The target is a thioesterase superfamily protein from Dactylonectria, or possibly one domain of it.

Target sequence: MESPNDDLQYFSRIPWCRAHLEEPGAITTVSPSCKAKDTAEDELFARTLRTTNTIRAFVAIYRLPESPQQEIIRDFKYLISLQQGLSGYPGVCHGGIVATVLDEVLGIPFLFNQMHNNLLDGAHMTGELTVKYLRPVPLRCSLLCRVSIVRSEGRKYFVNGHIEDENGDVLAKGESIYISLKPKL

Starting minibinder sequence: VDESLVFVYNAKGDLLAIYLFEDGNLVLSQRKPPSWLYDYFARLYSDADVITIIFPDDDGSDDDFRALVASLSIYLRALYRFRRRRRRR

Computed backbone of the complex, before any changes:
């Protein structure tokens, strides 16, 4: 069962989500990981988990800096709709799916930067991911993820984020280290 | 994939919004962009058809933009289906 091609419209019908989509200057876009590729890249988020009963809709929200080719985009938001097919306990998102979502939203910033600049070129692979489960993550709802590239040390990039509900209560946190496979010149 | 990149201006020439449609579906939206983003997005999506919309008065309301997007979605989905039928013949 496939998800309709309406992710932005889906969230625009939910007032608290629409407020994030319509922030002046913010770019909102369907997540690149939700686009199926001929190479089978992104099959997990573009096909396996992209159904009306799993991840119904998934968009990214970010702002370009004044000099996008000279500055890294550090701060990202995501709206994600989690449905009943993702249950661990009834009505609660499976903890493995929570970790999978966090891994995805923490890694997408490199793709968006690569669209706009050469500062984060090359593959970046997860070196570490720590997940803290603070409250049950509900299903049949929309949630907000906030993600930041916090700092870098050589080839290591530290990316942190969390999942919060519509009231701003933090449900889960992710702390990650990504390793650039492209040597610094 | 049929990309349509939409720029919305007021009558004074101020850029009010940028939208990207793929196969008639809205996939990117930006309200109140900086004006320099016109050239930037035109280059980034250079294969897209470009559509310019001009509001005849000032900036338009949030409802005006929502109505515009709804109308564009209907129009571009119809255009996409028409082009696919022609390509199959």
């Amino acid at each position: 069962m496939e998800s309709p091609n309406d992710d932005l419209q889906y969230f625009s019908r939910i007032p608290w989500c629409r407020a994030h989509l319509e922030e002046p200057g913010a770019i909102t876009t369907v997540s690149p990981s939700c686009k199926a590729k001929d190479t089978a890249e992104d099959e997990l988020f573009a096909r396996t988990l992209r159904t009306t009963n799993t991840i119904r809709a998934f968009v990214a929200i970010y702002r370009l800096p004044e000099s996008p080719q000279q500055e890294i985009i550090r701060d990202f938001k995501y709206l994600i709709s989690l449905q009943q097919g993702l249950s661990g306990y009834p009505g609660v998102c499976h903890g493995g799916i929570v970790a999978t979502v966090l891994d995805e939203v923490l890694g997408i910033p490199f793709l968006f930067n690569q669209m706009h600049n050469n500062l984060l070129d090359g593959a970046h692979m997860t070196g570490e991911l720590t997940v803290k489960y603070l409250r049950p993550v509900p299903l049949r709802c929309s949630l907000l993820c906030r993600v930041s590239i916090v700092r870098s040390e050589g080839r290591k990039y530290f990316v942190n984020g969390h999942i919060e509900d519509e009231n701003g209560d933090v449900l889960a946190k992710g702390e990650s280290i990504y390793i650039s496979l492209k040597p610094k010149l | 994939v049929d990309e349509s990149l939409v720029f919305v201006y007021n009558a004074k020439g101020d850029l009010l919004a940028i939208y990207l449609f793929e196969d008639g579906n809205l996939v990117l939206s930006q309200r109140k962009p900086p004006s320099w983003l016109y050239d930037y997005f035109a280059r980034l999506y250079s294969d897209a058809d470009v559509i310019t919309i001009i509001f005849p008065d000032d900036d338009g309301s949030d409802d005006d933009f929502r109505a515009l997007v709804a109308s564009l979605s209907i129009y571009l989905r119809a255009l996409y289906r028409f082009r696919r039928r022609r390509r199959r013949r």

Every structure and every effect on binding described here is predicted by computation, not measured.

## Mutant 1

Problem: The binder's Ser29, in its third strand, makes backbone hydrogen bonds with the target's Thr28. With the starting design as the baseline, what is the effect of glutamine in place of Ser29?

Solution: The swap is predicted to be very damaging and is dropped. No reliable bound structure emerges. Glutamine can make the same backbone bonds as serine, so the old contacts do not explain the result.

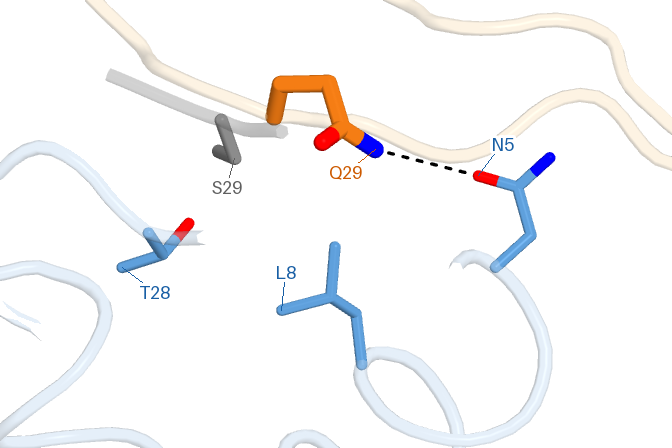
Glutamine in place of Ser29 is shown near the target's Asn5, Leu8 and Thr28, with the old side chain gray, the new one orange and target residues blue. In every panel, a dashed line is a polar contact in that particular model; the text counts only contacts that most of the models share.

## Mutant 2

Problem: Tyr45, in a binder loop, only grazes the target's Met115. How does tryptophan in place of Tyr45 fare?

Solution: This mutant is expected to be a weaker binder, so the baseline stands. Tryptophan also just brushes Met115, apparently adding bulk without useful packing, though the contacts show no clear cause for the decline.

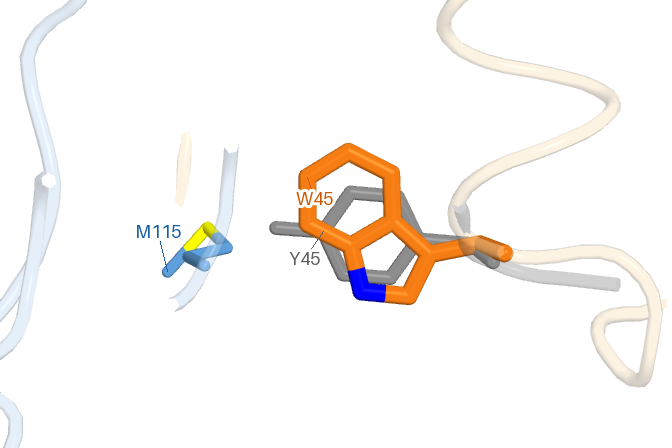
Tryptophan in place of Tyr45 is shown with the target's Met115.

## Mutant 3

Problem: Arg31, in the binder's third strand, shares a backbone hydrogen bond with the target's Gly25. What follows from phenylalanine in place of Arg31?

Solution: Predicted binding is improved, and this becomes the baseline. Phe31 keeps the backbone bond and lies against the target's Glu22, where the ring may cover the nonpolar part of that side chain. The binder's Leu26 and Phe41 gain contacts with the target's Gln9 and Leu64 respectively, while its Ser29 loses one bond to target Thr28.

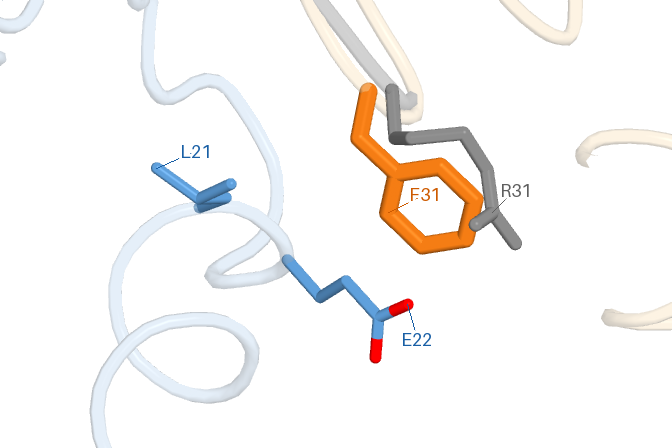
Phenylalanine in place of Arg31 appears beside the target's Leu21 and Glu22.

## Mutant 4

Problem: The binder's strand residue Leu26 rests against the target's Leu8 and Gln9, while its Tyr45 skims target Met115. What happens with threonine in place of Leu26 and serine in place of Tyr45?

Solution: The modelled interaction gets much weaker, and neither swap is kept. The binder cannot be placed with confidence. A shorter, more polar residue at position 26 plausibly gives up hydrophobic packing, but the serine may also contribute.

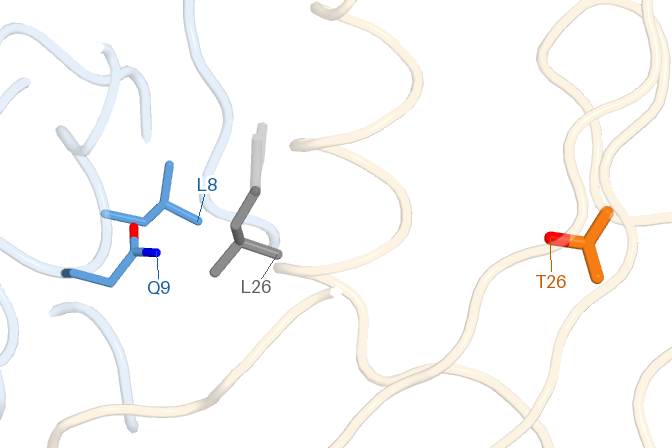
Threonine in place of Leu26 is overlaid on the earlier design's pose, near the target's Leu8 and Gln9.

## Mutant 5

Problem: In the binder's third strand, Leu28 contacts the target's Ile27 and Thr29, and Ser29 pairs with the backbone of target Thr28. What comes of lysine in place of Leu28 and glutamate in place of Ser29?

Solution: The pair is predicted to be very harmful and is discarded. No dependable complex is obtained. Burying two charges where the strands meet could be costly, although the swaps cannot be judged separately.

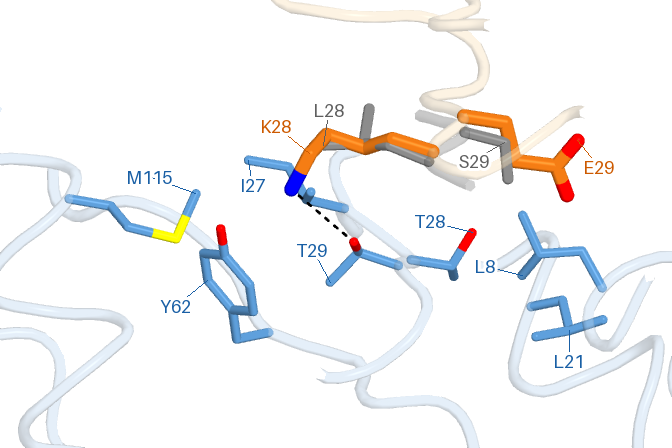
Lysine in place of Leu28 and glutamate in place of Ser29 are shown among target residues including Ile27, Thr28 and Thr29.

## Mutant 6

Problem: The binder's loop residue Lys32 touches the target's Pro24. Its Tyr40, in the first helix, lies against the target's Leu64 and Pro68 and hydrogen-bonds to His116. How do leucine in place of Lys32 and glutamine in place of Tyr40 perform?

Solution: Predicted binding is reduced, and the baseline stays. Leu32 still touches Pro24 and adds a backbone bond to target Gly25. Gln40 keeps only Pro68, and the binder's Phe41 loses Leu64. Thinner packing around Leu64 may be responsible, but neither swap is tested alone.

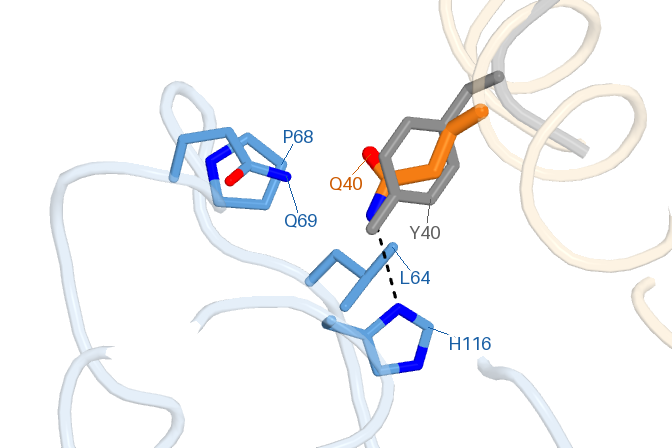
Glutamine in place of Tyr40 is drawn with the target's Leu64, Pro68, Gln69 and His116.

## Mutant 7

Problem: The binder's Leu26 meets the target's Leu8 and Gln9, and its Ser29 bonds to the backbone of target Thr28. What do valine in place of Leu26 and aspartate in place of Ser29 do?

Solution: A far weaker binder is expected, so both swaps are dropped. Its position on the target is uncertain. Valine may lack leucine's reach, and aspartate is charged and generally ill suited to strands; either could matter.

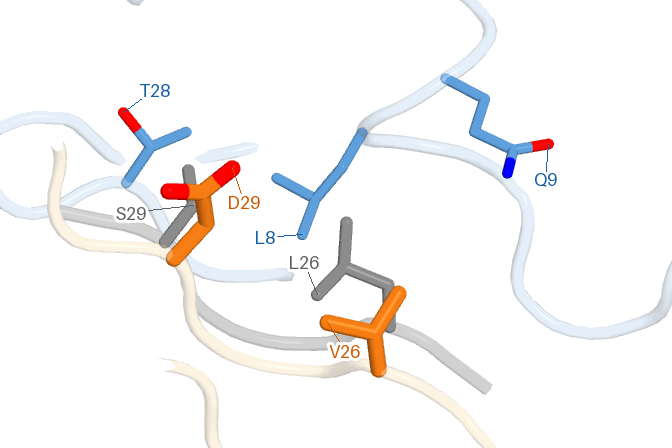
Valine in place of Leu26 and aspartate in place of Ser29 appear with the target's Leu8, Gln9 and Thr28.

## Mutant 8

Problem: Glu22, in the binder's second strand, forms a salt bridge with the target's Lys35. Leu37, in its first helix, lightly touches target Leu64. What results from glycine in place of Glu22 and phenylalanine in place of Leu37?

Solution: The combination is predicted to be highly damaging and is not kept. Phe37 reaches the target's Ile27 and Leu64, and the binder's Gln30 gains a bond to target Ala26. However, the salt bridge disappears, and the binder's Leu26, Val27 and Phe41 each lose a packing contact. The missing charge, a strand loosened by glycine or crowding by the ring could be the cause.

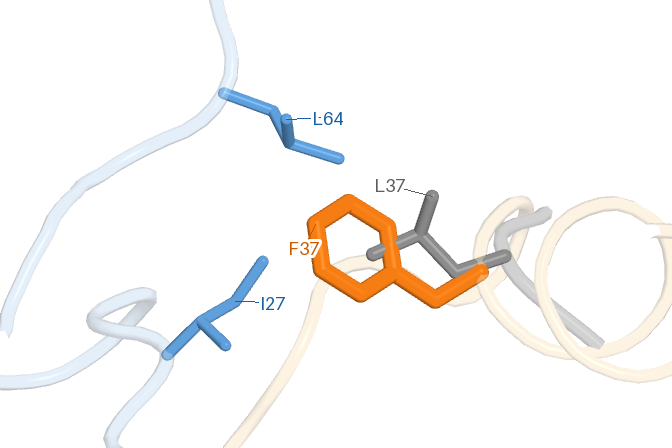
Phenylalanine in place of Leu37 is shown beside the target's Ile27 and Leu64.

## Mutant 9

Problem: The binder's Ser29 pairs with target Thr28. Its neighbor Gln30 hydrogen-bonds to the backbone of target Gly25 and rests against Gly25 and Ile27. What is the effect of glutamine in place of Ser29 with valine in place of Gln30?

Solution: Together they are predicted to be advantageous, and both enter the baseline. Gln29 keeps the backbone pairing and reaches target Leu8, while the binder's Val30 still covers Gly25 and Ile27. The binder's Trp36 takes over target Leu64 from Phe41, and its Val69 meets target Gln9. Valine may steady the strand while suiting the nonpolar Ile27. Since Gln29 alone is predicted to be very damaging in the starting design, its effect seems to depend on the new valine, Phe31 or both.

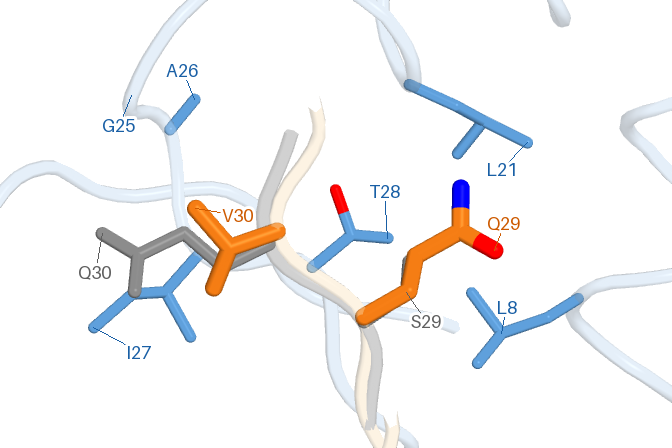
Glutamine in place of Ser29 and valine in place of Gln30 are shown with target residues including Leu8, Gly25, Ile27 and Thr28.

## Mutant 10

Problem: The binder's strand residue Val27 makes backbone bonds to the target's Thr29 and Val30 and packs against the latter. Its Tyr40 engages the target's Leu64, Pro68 and His116. How do leucine in place of Val27 and valine in place of Tyr40 fare?

Solution: Predicted binding is essentially unchanged, and the baseline stands. Leu27 keeps the same contacts, probably because they rely largely on the backbone. Val40 only grazes Leu64 and His116, and the binder's Val69 loses target Gln9. The tyrosine appears dispensable, unless the leucine compensates.

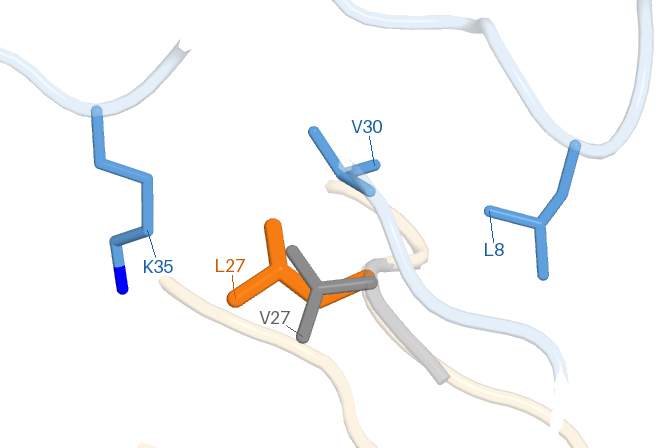
Leucine in place of Val27 is drawn with the target's Leu8, Val30 and Lys35.

## Mutant 11

Problem: Asp62, in the binder's second helix, forms a salt bridge with the target's Arg18 but sits near the target's negative Glu22. What does asparagine in place of Asp62 do?

Solution: The swap is predicted to be harmless, with no gain, and is not adopted. Asn62 just brushes target Glu22, and the binder's Val69 leaves target Gln9. Removing an attraction and a repulsion together may roughly cancel out.

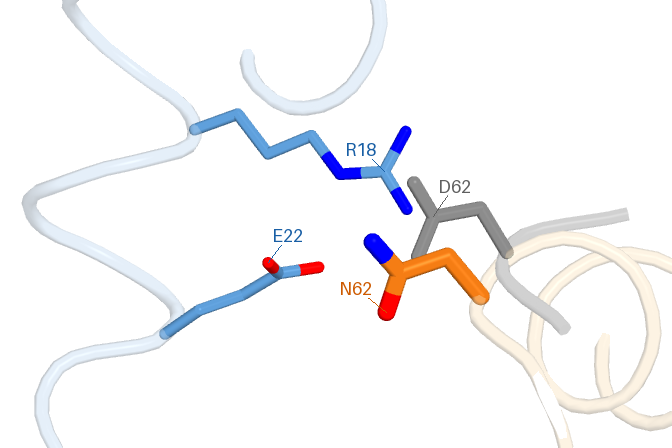
Asparagine in place of Asp62 appears near the target's Arg18 and Glu22.

## Mutant 12

Problem: Pro34, in a binder loop, has marginal contact with the target's Gly25. What happens with lysine in place of Pro34?

Solution: The modelled interaction stays about as strong, so proline remains. Lys34 forms a salt bridge with target Glu66, while the binder's Val69 loses target Gln9. A bridge between loops may add little because water competes for both charges.

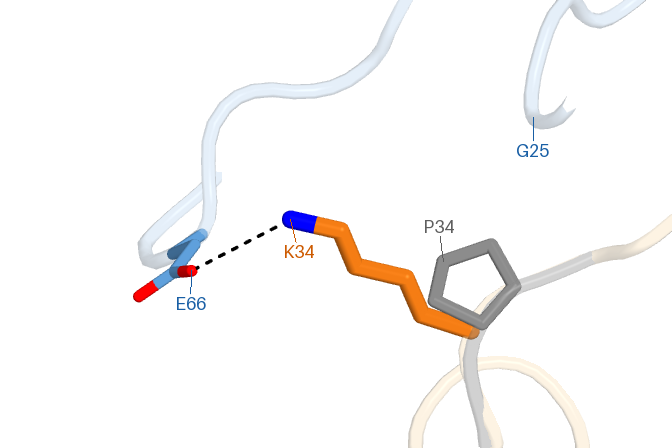
Lysine in place of Pro34 is shown with the target's Gly25 and Glu66.

## Mutant 13

Problem: The binder's Leu28 lies against the target's Ile27 and Thr29. Its Lys32 touches target Pro24 and, in this baseline, shares a backbone bond with target Gly25. What follows from threonine in place of Leu28 and histidine in place of Lys32?

Solution: The pair is predicted to be helpful and joins the baseline. The new threonine gives up Ile27 but both touches and hydrogen-bonds to the target's Thr29, while His32 retains lysine's contacts. A strand-favoring residue with a polar partner is a plausible reason, though histidine's share is unknown.

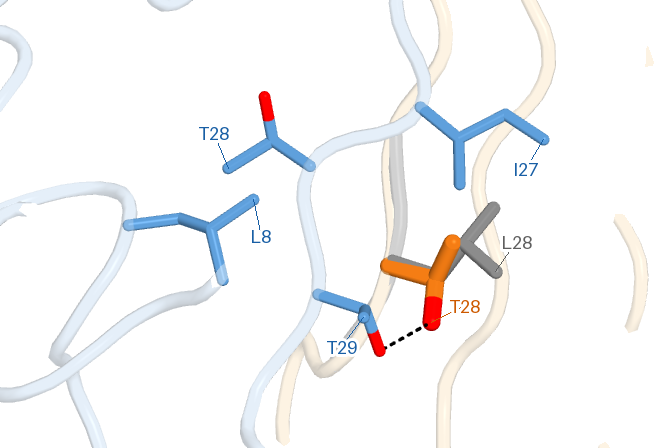
Threonine in place of Leu28 is drawn with the target's Leu8, Ile27, Thr28 and Thr29.

## Mutant 14

Problem: In the binder's first helix, Leu37 skims the target's Leu64 and Phe41 rests on the target's Ile27. How do isoleucine in place of Leu37 and alanine in place of Phe41 perform?

Solution: The modelled interaction gets weaker, and the swaps are dropped. Ile37 still only skims Leu64, and Ala41 has no lasting target contact. The binder's Val30 gains target Ala26, but its His32 loses the bond to target Gly25 and its Val69 leaves target Gln9. Removing the ring from Ile27 is the likelier cause, though it is not isolated.

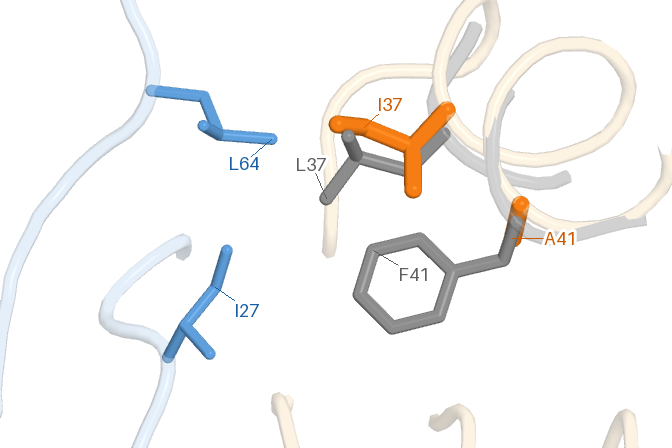
Isoleucine in place of Leu37 and alanine in place of Phe41 appear beside the target's Ile27 and Leu64.

## Mutant 15

Problem: The binder's Tyr40 contacts the target's Leu64, Pro68 and His116, hydrogen-bonding to the last. Ser73, in its second helix, grazes target Gln9. What comes of histidine in place of Tyr40 and threonine in place of Ser73?

Solution: The pair is predicted to be tolerated without benefit, so the baseline holds. His40 keeps Leu64 and the hydrogen bond, and Thr73 remains peripheral. The binder's Leu44 gains target Met115 and its Arg77 bonds to target Asn5, while its Val69 loses target Gln9. Gains and losses may balance.

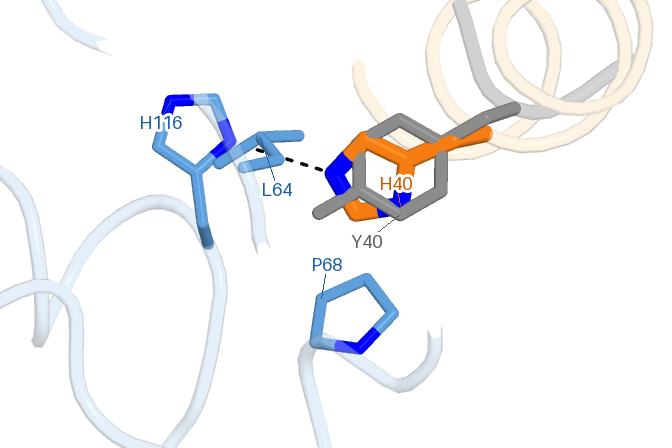
Histidine in place of Tyr40 is shown with the target's Leu64, Pro68 and His116.

## Mutant 16

Problem: Asn25, in the binder's third strand, touches and hydrogen-bonds to the target's Asn5. Val69, in its second helix, meets target Gln9. What results from serine in place of Asn25 and phenylalanine in place of Val69?

Solution: This mutant is expected to be a weaker binder and is set aside. Ser25 hardly reaches Asn5, while Phe69 keeps Gln9. The binder's Arg66 gains contact with target Arg18 and a salt bridge to target Glu22. Serine may be too short for the hydrogen bond, although phenylalanine's bulk could also count.

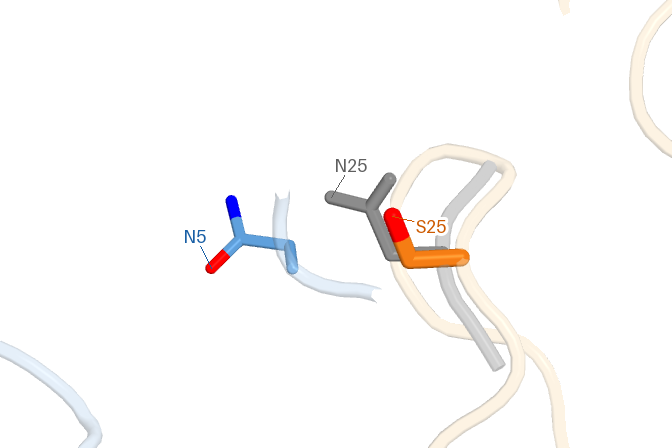
Serine in place of Asn25 appears next to the target's Asn5.

## Mutant 17

Problem: The binder's Leu37 brushes target Leu64, while Phe82, in its second helix, has no consistent target contact. What do methionine in place of Leu37 and alanine in place of Phe82 do?

Solution: Predicted binding is about the same, and neither swap is kept. Flexible Met37 settles against Leu64, apparently to little effect, and Ala82 still has no steady partner on the target.

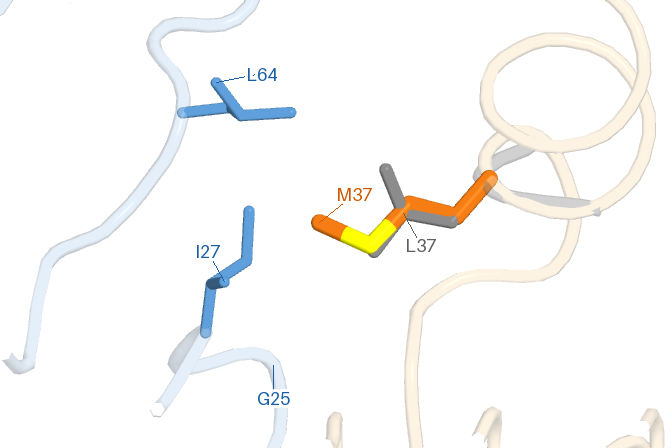
Methionine in place of Leu37 is drawn with the target's Gly25, Ile27 and Leu64.

## What the target wants

The best design carries Thr28, Gln29, Val30, Phe31 and His32, from mutants 3, 9 and 13. It is expected to be a much stronger binder than the starting design, and its interface is predicted with confidence.

Final sequence: VDESLVFVYNAKGDLLAIYLFEDGNLVTQVFHPPSWLYDYFARLYSDADVITIIFPDDDGSDDDFRALVASLSIYLRALYRFRRRRRRR

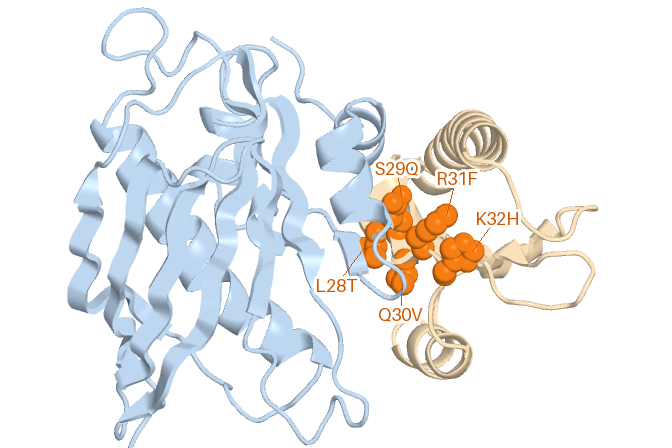
The final complex is shown with the target pale blue, the binder pale orange and side chains that differ from the start as orange spheres.

The predictions favor a binder whose residues 25 to 32 carry the interface, pairing through the backbone along the target's Gly25 to Val30. They favor asparagine at binder position 25 for target Asn5, leucine at 26 for target Leu8 and Gln9, and valine or leucine at 27. Next come threonine at 28 for target Thr29, glutamine at 29 accompanied by valine at 30, phenylalanine at 31 against target Glu22, and histidine at 32 beside target Pro24. Only Phe31 has a predicted benefit shown by a lone swap.

Around this strand, the predictions favor keeping the binder's Phe41 on target Ile27 and its Glu22 paired with target Lys35, while positions 34, 37, 40 and 62 allow some variation. They disfavor tryptophan at 45 and, on the evidence of paired swaps, charges at 28 and 29, shorter side chains at 25, 26 and 41, and glycine at 22.